# Tuning a nanobody against a DUF429 domain protein

The target, a DUF429 domain-containing protein from Gemmatimonadetes: MHDGRRFVAGIDGCKRGWVVVLLELDPDRNLADESWRVVPSFEYVLRLPEEPRFLGVDLPIGLPNVAVPGGRTCDREARRLLGRKRGSSVFAPPVRAVLSADSYTKALALNRASSRHAIGLSRQVYNLVPKLREVHDTMTPILQGRVREVHPELSFMTMNGDRPLAHSKRTAAGKAQRLALLEHHFCRLAEALDWVRSEPAGEDDVIDAYAAAWSAWRMARGRAHYIPEQLQMDSRGLRMGIWY

The starting design, a 126-residue nanobody: QVQLQESGGGLVQAGGSLRLSCAASGSDFTIIVAGWYRQAPGKEREFVAGISNNGQTFYADSVKGRFTISRDNAKNTVYLQMNSLKPEDTAVYYCAVEAASSSSTGRSWADSYEYWGQGTQVTVSS

Co-folded model of the target and the binder:
Amino acid sequence: MHDGRRFVAGIDGCKRGWVVVLLELDPDRNLADESWRVVPSFEYVLRLPEEPRFLGVDLPIGLPNVAVPGGRTCDREARRLLGRKRGSSVFAPPVRAVLSADSYTKALALNRASSRHAIGLSRQVYNLVPKLREVHDTMTPILQGRVREVHPELSFMTMNGDRPLAHSKRTAAGKAQRLALLEHHFCRLAEALDWVRSEPAGEDDVIDAYAAAWSAWRMARGRAHYIPEQLQMDSRGLRMGIWY
Amino acid sequence: QVQLQESGGGLVQAGGSLRLSCAASGSDFTIIVAGWYRQAPGKEREFVAGISNNGQTFYADSVKGRFTISRDNAKNTVYLQMNSLKPEDTAVYYCAVEAASSSSTGRSWADSYEYWGQGTQVTVSS
């Protein structure tokens, strides 16, 4: 009865929740429709009524107990693939213990104490902690069959013939590059960008969620890539890897 | 398709032991990760224990040291040995597996799917 319709989703964090881009697929996995919403928490992402087969989430899933230079193996691999200019978009996530921190000072201390390398963490990474906590309070190994980490810069690189984009998404030129790549695949992007103006989210959140959705669509078509080559797991059995 | 059949639940006194089994059946599949989850009345389903295809095991803090997960790959069966049971362990226990076609190589788990058992009741009396 429902075999003719399937959904995939791209998920990106925003100020007051999560931007969700939903792609409806026909039985041949071609794009049938696009929709979007903001939901207040990751719990709502997991309970989307469309029941997406794959959710591409633009956030680290799986956290190390010990900080090492460069982060998780998948982070180092992603940075290598993206090269000098785009590799800076790949941040090492904090160690799991940081999720219990109630201040940047405590978070920094916990991350440093996790190894003899005394590796700190940036304010930018610390600002992700509320979202990381939401994800890691609910993720289990079995959910990773459908809830999968993606990185929009790897998604865009893949859209761009395996060539990392030249400009940062924070520049007008970089935004234009990303929009042009998305417009090649999607018909309703302009509508989504209009919609987000009345939401507690930005255009860059929609752009990243669309890139994540595109990678989830590749998962449904059996074409997605995964790094690192050798599977790595955190202490809770969560696989530490990135799909694109 | 993969079907899961759970067994081994029942009533036990506090301090006692139970062993749950989860037999996976179907054609041409490989279990990537398997686990046990539990849900008490009025509560959210929670992770209990998991085991990966390389034999690495993972436990919720509330059961660590008391429960042991294991698997028999030849039988496609996953076990949960539950020792030193407490009344708060009372719940419906669900087996879940992520499985993929066994004809796969390398990234075969890219097309894996999530399967759940029907649940088995564990009741620990005080």
């Amino acid at each position: 009865m429902h075999d003719g319709r399937r959904f995939v989703a791209g998920i990106d964090g925003c100020k007051r929740g999560w931007v969700v881009v939903l792609l409806e697929l026909d039985p041949d996995r071609n794009l049938a429709d696009e929709s979007w919403r903001v939901v207040p928490s990751f719990e709502y992402v997991l309970r989307l009524p469309e029941e997406p087969r794959f959710l591409g989430v633009d956030l680290p899933i799986g956290l190390p107990n010990v900080a090492v230079p460069g982060g998780r193996t998948c982070d180092r691999e992603a940075r290598r693939l993206l090269g000098r200019k785009r590799g800076s978009s790949v941040f090492a996530p904090p160690v799991r213990a940081v999720l219990s921190a109630d201040s940047y000072t405590k978070a920094l201390a916990l991350n440093r104490a996790s190894s003899r390398h005394a590796i700190g963490l940036s304010r930018q990474v610390y600002n992700l902690v509320p979202k990381l906590r939401e994800v890691h309070d609910t993720m289990t190994p079995i959910l990773q069959g459908r809830v999968r980490e993606v990185h929009p810069e790897l998604s865009f690189m893949t859209m761009n013939g395996d060539r990392p984009l030249a400009h940062s998404k924070r520049t007008a030129a970089g935004k234009a590059q990303r929009l042009a790549l998305l417009e090649h695949h999607f018909c309703r992007l302009a509508e989504a960008l209009d919609w987000v103006r009345s939401e507690p989210a930005g255009e860059d959140d929609v752009i990243d969620a669309y890139a994540a959705a595109w990678s989830a669509w590749r998962m449904a078509r059996g074409r997605a890539h995964y790094i690192p080559e050798q599977l790595q797991m955190d202490s809770r059995g969560l696989r530490m890897g990135i799909w694109y | 398709q993969v079907q899961l059949q759970e067994s081994g639940g029942g009533l036990v006194q506090a301090g006692g032991s139970l062993r749950l089994s989860c037999a996976a059946s179907g054609s041409d599949f490989t279990i990537i990760v398997a686990g046990w989850y539990r849900q008490a009345p009025g509560k959210e389903r929670e992770f209990v224990a998991g085991i990966s295809n390389n034999g690495q095991t993972f436990y919720a803090d509330s059961v660590k040291g008391r429960f042991t997960i294991s698997r028999d790959n030849a039988k496609n069966t996953v076990y949960l040995q539950m020792n030193s049971l407490k009344p708060e362990d009372t719940a419906v226990y669900y087996c879940a597996v992520e499985a993929a076609s066994s004809s796969s190589t390398g990234r075969s788990w890219a097309d894996s799917y999530e399967y759940w058992g029907q649940g088995t009741q564990v009741t620990v009396s005080s």

The site combines a helical patch around the target's Pro141 and Ile142, a loop running through Met233 to Arg239, and strand residues Arg148 and Trp243, with Arg53 nearby. It offers hydrophobic surfaces interspersed with positive charges. Numbering is sequential along each chain, not an antibody scheme. All structures and binding effects here are computed, not measured.

## 1. Arg107→Asn/Tyr113→Glu

In the binder's CDR3, Arg107 lies against target Tyr226 and hydrogen-bonds to its backbone, while Tyr113 rests on target Arg53. After these changes, the binder is predicted to bind tighter, and this variant becomes the current lead.

Glu113 forms a salt bridge with Arg53, whereas Asn107 only grazes Tyr226. Binder Val33 loses its packing on Pro141, and Tyr37 its hydrogen bond to Thr140. Removing a positive charge and adding a negative one plausibly suits this arginine-rich surface, though neither change is tested alone.

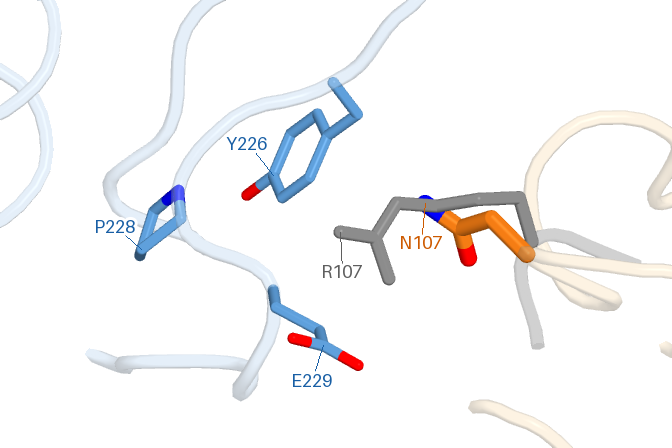
Arg107→Asn near target Tyr226, Pro228 and Glu229, with the old side chain gray, the new one orange and target residues blue. In every panel, a dashed line is a polar contact in that particular model; the text counts only contacts that most of the models share.

## 2. Ser52→Asp/Glu98→Tyr

Ser52 in CDR2 touches target Met233, and Glu98 in CDR3 forms a salt bridge with target Arg239. Predicted engagement of the target wanes sharply, so the current lead stays.

The variant has no reliable bound pose to inspect. Tyrosine cannot reproduce the salt bridge, and aspartate puts a charge beside a hydrophobic methionine, so either could be responsible.

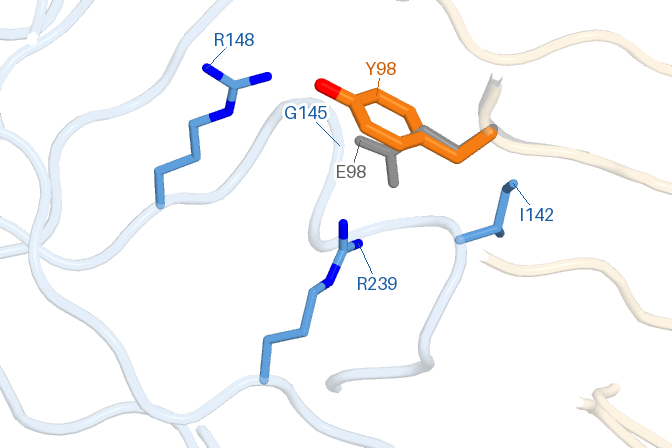
Glu98→Tyr, laid onto the earlier design's pose, with target Ile142, Gly145, Arg148 and Arg239.

## 3. Ser52→Tyr/Asp111→Arg

Ser52 again starts against Met233, while Asp111 in CDR3 has no lasting target contact. The modelled interaction loses strength against the current lead, and both changes are dropped.

Tyr52 packs against target Leu231, Met233 and Arg239, hydrogen-bonding to Arg239 and the Gly237 backbone. Binder Tyr37 regains its bond to Thr140 and Gln56 settles on Met233, but Trp116 leaves Ile142. The added contacts don't explain the loss. Arg111 makes no steady contact, yet its charge reversal may be costly near so many target arginines.

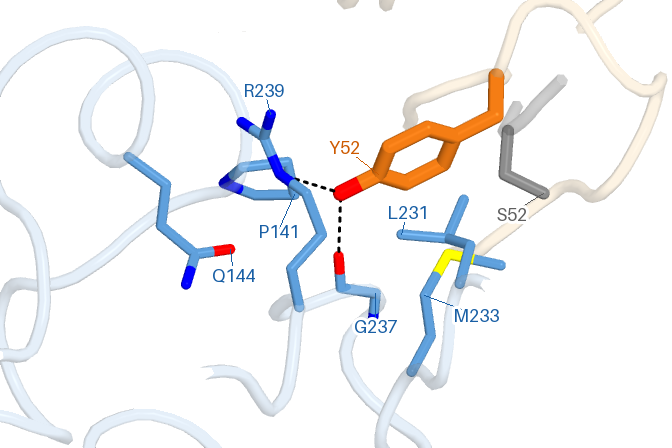
Ser52→Tyr among target Pro141, Gln144, Leu231, Met233, Gly237 and Arg239.

## 4. Val97→Met/Ala110→His

Both positions are in CDR3: Val97 brushes target Ile142, and Ala110 brushes Arg148 and Trp243. Against the current lead, the prediction is stronger binding, and both changes are carried forward.

His110 packs against Trp243, while Met97 remains marginal to Ile142. A ring covering more of the tryptophan than a methyl group can is the likeliest explanation, although Met97 may contribute.

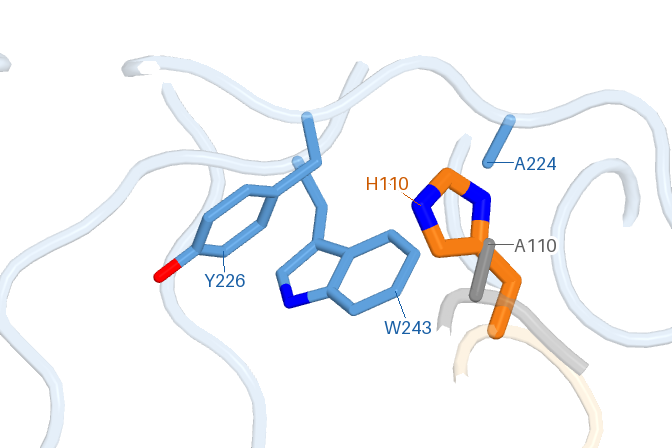
Ala110→His beside target Ala224, Tyr226 and Trp243.

## 5. Trp109→Phe/His110→Gly

In CDR3, Trp109 spans target Tyr226, Leu231 and Trp243, and His110 also leans on Trp243. After this pair, the binder is expected to bind far more loosely, and the current lead is kept.

Phe109 retains only Trp243 of those partners, adding a backbone hydrogen bond to Arg148. Gly110 merely skims its neighbors. A hydrogen bond from binder Tyr37 to Thr140 and a salt bridge from Glu113 to target Arg6 also appear. Shrinking two adjacent side chains probably sacrifices too much packing, and glycine may loosen the loop.

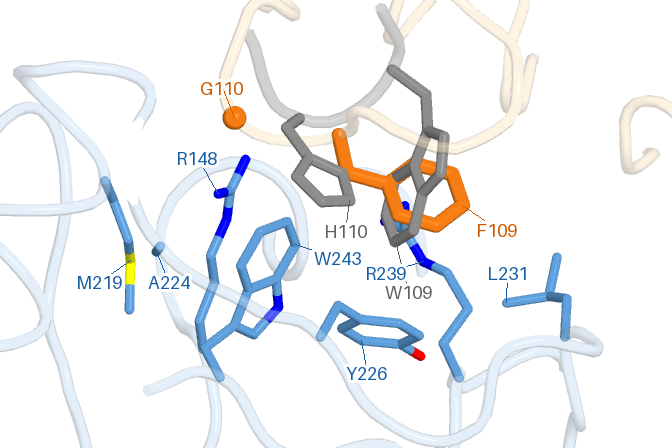
Trp109→Phe/His110→Gly with target Arg148, Met219, Ala224, Tyr226, Leu231, Arg239 and Trp243.

## 6. Ser52→Gly/Ala96→Val

Ser52 contacts target Met233, and Ala96, at the base of CDR3, sits against Ile142. Computed engagement falls steeply, so neither change is kept.

No dependable pose emerges. Branched valine may crowd Ile142 where alanine fits, while glycine removes the side chain that meets Met233.

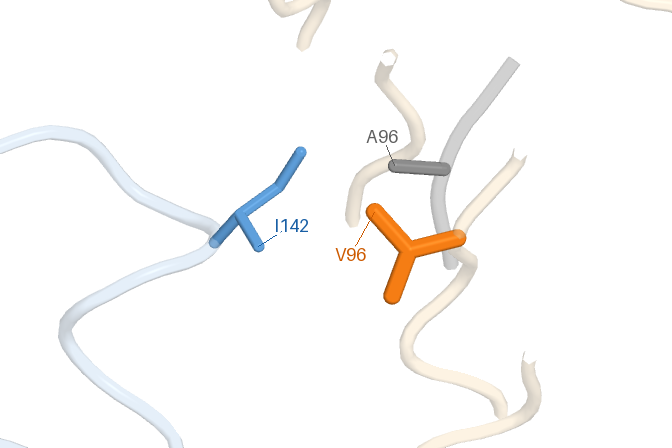
Ala96→Val next to target Ile142.

## 7. Ile32→Pro/Glu98→Gln

Ile32 in CDR1 lightly touches target Arg239, the salt-bridge partner of Glu98. The predicted interaction loses a great deal of strength against the current lead, which stands.

The bound arrangement is uncertain. Glutamine keeps glutamate's shape without its charge, so together with trial 2 this suggests that the salt bridge matters. Proline could also distort CDR1, however.

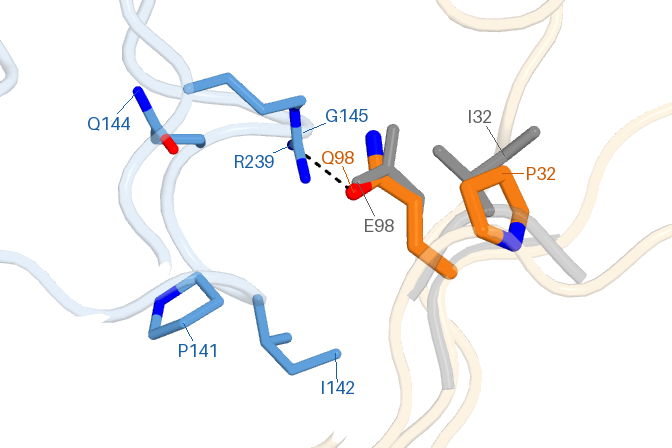
Ile32→Pro/Glu98→Gln with target Pro141, Ile142, Gln144, Gly145 and Arg239.

## 8. Val33→Ser/Ser112→Gly

Val33 in CDR1 grazes target Pro141 and Arg239, and Ser112 in CDR3 makes a backbone hydrogen bond to Arg53. Compared with the current lead, the variant is predicted to be much weaker and is discarded.

It cannot be placed convincingly on the target. Serine removes hydrophobic surface near Pro141. Glycine could still make the backbone bond, but may leave the loop too flexible to hold it.

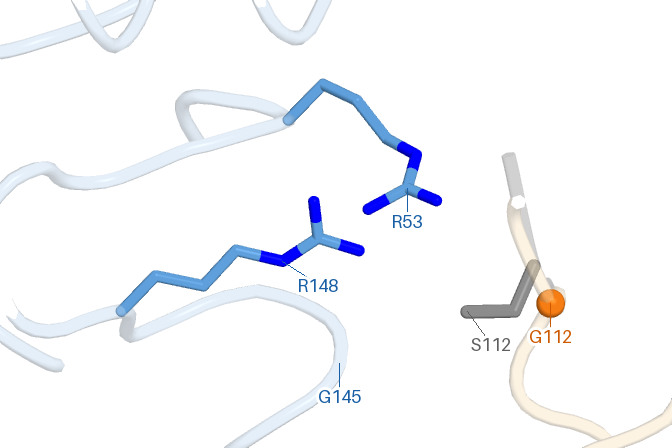
Ser112→Gly, laid onto the earlier design's pose, with target Arg53, Gly145 and Arg148.

## 9. Phe58→Asn/Ser112→Thr

Phe58 in CDR2 covers target Met233, Ser235, Arg236 and Gly237, while Ser112 bonds to Arg53 through its backbone. After these changes, the binder is predicted to bind much more loosely, leaving the current lead in place.

There is no trustworthy pose. Asparagine may fit the target loop poorly, or threonine's branch may disturb the CDR3 backbone. Both replacements of Ser112 accompany large predicted losses, which hints that serine suits this spot.

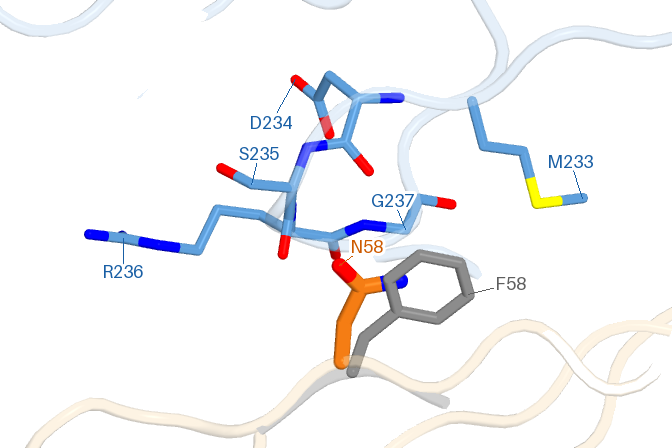
Phe58→Asn, laid onto the earlier design's pose, against the target loop from Met233 to Gly237.

## 10. Phe58→Trp/Tyr59→Arg

Phe58 lies along that same target loop, and its CDR2 neighbor Tyr59 has no persistent target contact. Modelled engagement wanes drastically, and the pair is set aside.

With no settled pose, the cause is open. Tryptophan may be too bulky, and arginine adds positive charge near target Arg236.

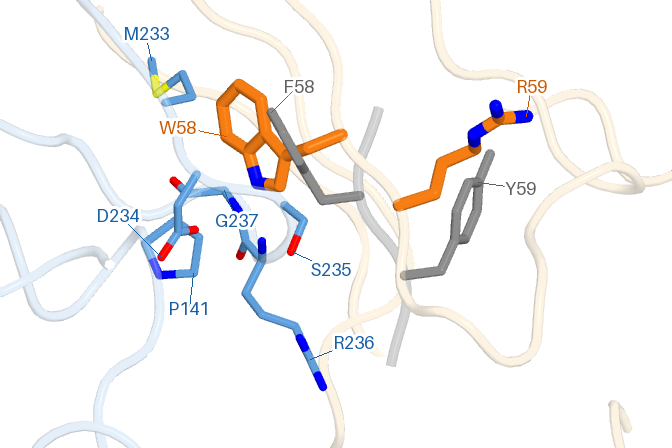
Phe58→Trp/Tyr59→Arg with target Pro141 and the loop from Met233 to Gly237.

## 11. Ser52→Met/Glu113→Tyr

Ser52 touches target Met233, and Glu113 pairs with Arg53. The computed interaction is far weaker than that of the current lead, which is retained.

Again the pose is unresolved. Restoring tyrosine gives up the salt bridge from trial 1, and methionine may not fit where serine does. Asp, Tyr, Gly and Met at position 52 all appear in variants predicted to be weaker, suggesting a preference for a small neutral side chain, though each comes with another change.

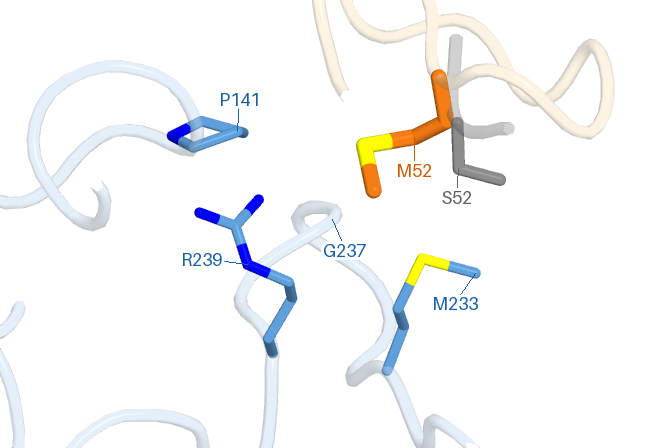
Ser52→Met near target Pro141, Met233, Gly237 and Arg239.

## 12. Val33→Ile/Gly106→Lys

Val33 only just reaches target Pro141 and Arg239, and Gly106 in CDR3 makes no steady contact. Set against the current lead, predicted binding is stronger, so this variant takes over.

Ile33 packs on Pro141, while Lys106 finds no stable partner. The extra carbon probably closes a small hydrophobic gap, consistent with the predicted loss that accompanies serine here. An indirect effect of Lys106 remains possible.

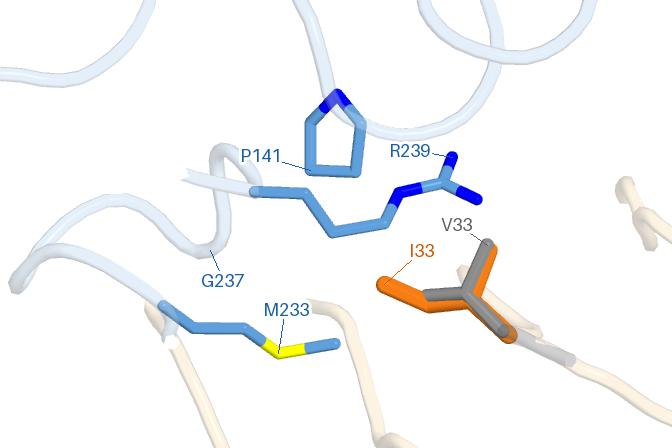
Val33→Ile with target Pro141, Met233, Gly237 and Arg239.

## 13. Gln56→Met/Phe58→Leu

In CDR2, Gln56 brushes target Met233, and Phe58 rests on Met233, Arg236 and Gly237. After these changes, the binder is expected to bind far less tightly, and neither is adopted.

No credible pose is found. Methionine gives up glutamine's hydrogen-bonding amide, and branched leucine may sit badly where a flat ring lay. Hydrophobicity alone seems insufficient here.

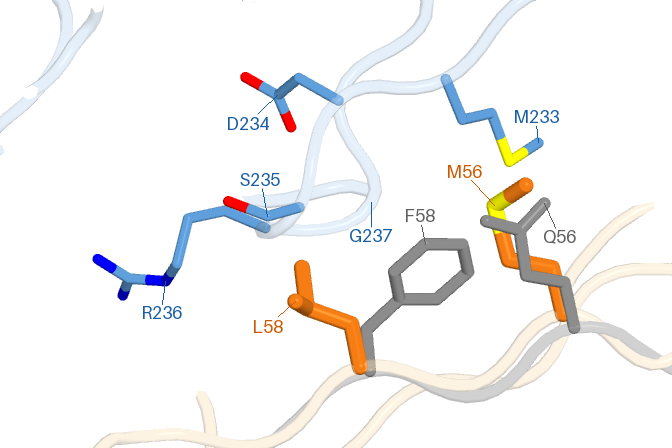
Gln56→Met/Phe58→Leu, laid onto the earlier design's pose, beside the target loop from Met233 to Gly237.

## 14. Phe58→Gly/Trp109→Tyr

Phe58 contacts target Met233, Arg236 and Gly237, while Trp109 contacts Tyr226, Leu231, Arg239 and Trp243. Predicted engagement intensifies, and the variant becomes the current lead.

Gly58 only skims the loop, but other binder residues gain contacts: Phe47 packs on Arg236, Ile33 packs on Arg239, and Gln56 hydrogen-bonds to the Leu231 backbone. Removing the side chain may let the loop settle closer, which Asn, Trp and Leu would not allow. Tyr109 packs on Trp243 and bonds through its backbone to Arg148, just as Phe109 does in trial 5. That casts suspicion on Gly110 for the earlier loss, without proving it.

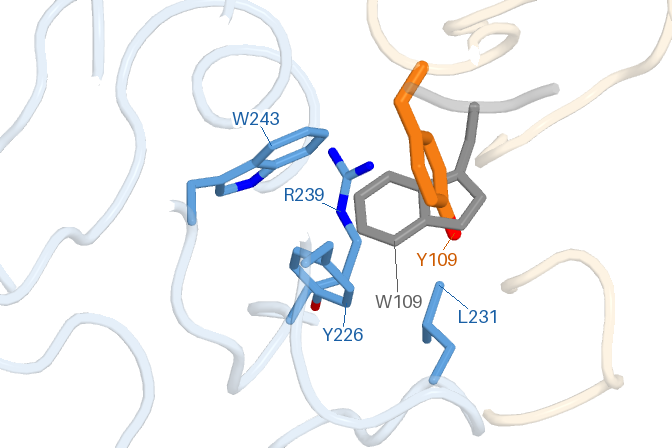
Trp109→Tyr with target Tyr226, Leu231, Arg239 and Trp243.

## The resulting design

The best design overall comes from trial 14: QVQLQESGGGLVQAGGSLRLSCAASGSDFTIIIAGWYRQAPGKEREFVAGISNNGQTGYADSVKGRFTISRDNAKNTVYLQMNSLKPEDTAVYYCAMEAASSSSTKNSYHDSEEYWGQGTQVTVSS

It carries Val33→Ile/Phe58→Gly/Val97→Met/Gly106→Lys/Arg107→Asn/Trp109→Tyr/Ala110→His/Tyr113→Glu. It is predicted to bind far better than the starting design, with a confidently modelled interface.

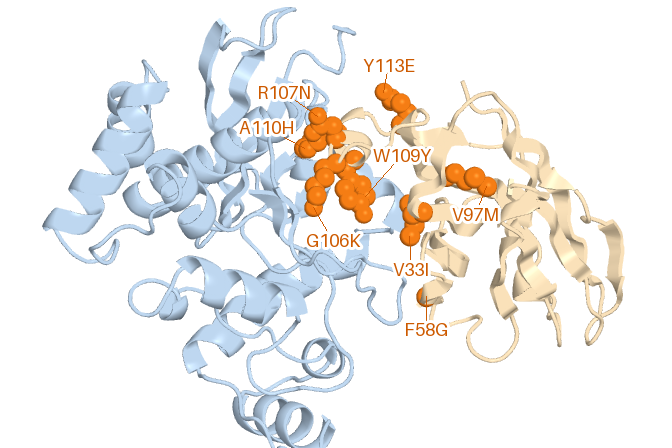
The whole final complex, with the target pale blue, the binder pale orange and side chains that differ from the start as orange spheres.

## What this target wants

The predictions favor hydrophobic cover for the target's Thr140, Pro141 and Ile142, supplied mainly by binder Tyr37, Phe47, Trp116 and a small Ala96. Along the target's Leu231 to Arg239 loop, they favor hydrophobic Ile33, compact Ser52 and Gly58, and hydrogen bonds to the target backbone from Asn54, Gln56 and Tyr59.

In CDR3, they favor an aromatic residue at 109 against Trp243, histidine at 110 (which ends up on Gly222 and Ala224), and Ser112 with its backbone bonded to Arg53. Acidic residues suit the target's arginines: Glu98 pairs with Arg239 and Asp61 with Arg236. Glu113 also appears helpful, although its salt bridge is not among the final contacts.

The predictions disfavor neutralizing Glu98, replacing Ser52 or Ser112, enlarging Ala96, shrinking positions 33 or 110, and introducing arginine at 59 or 111. Since every trial pairs two changes, these preferences are inferences, best supported where several variants agree.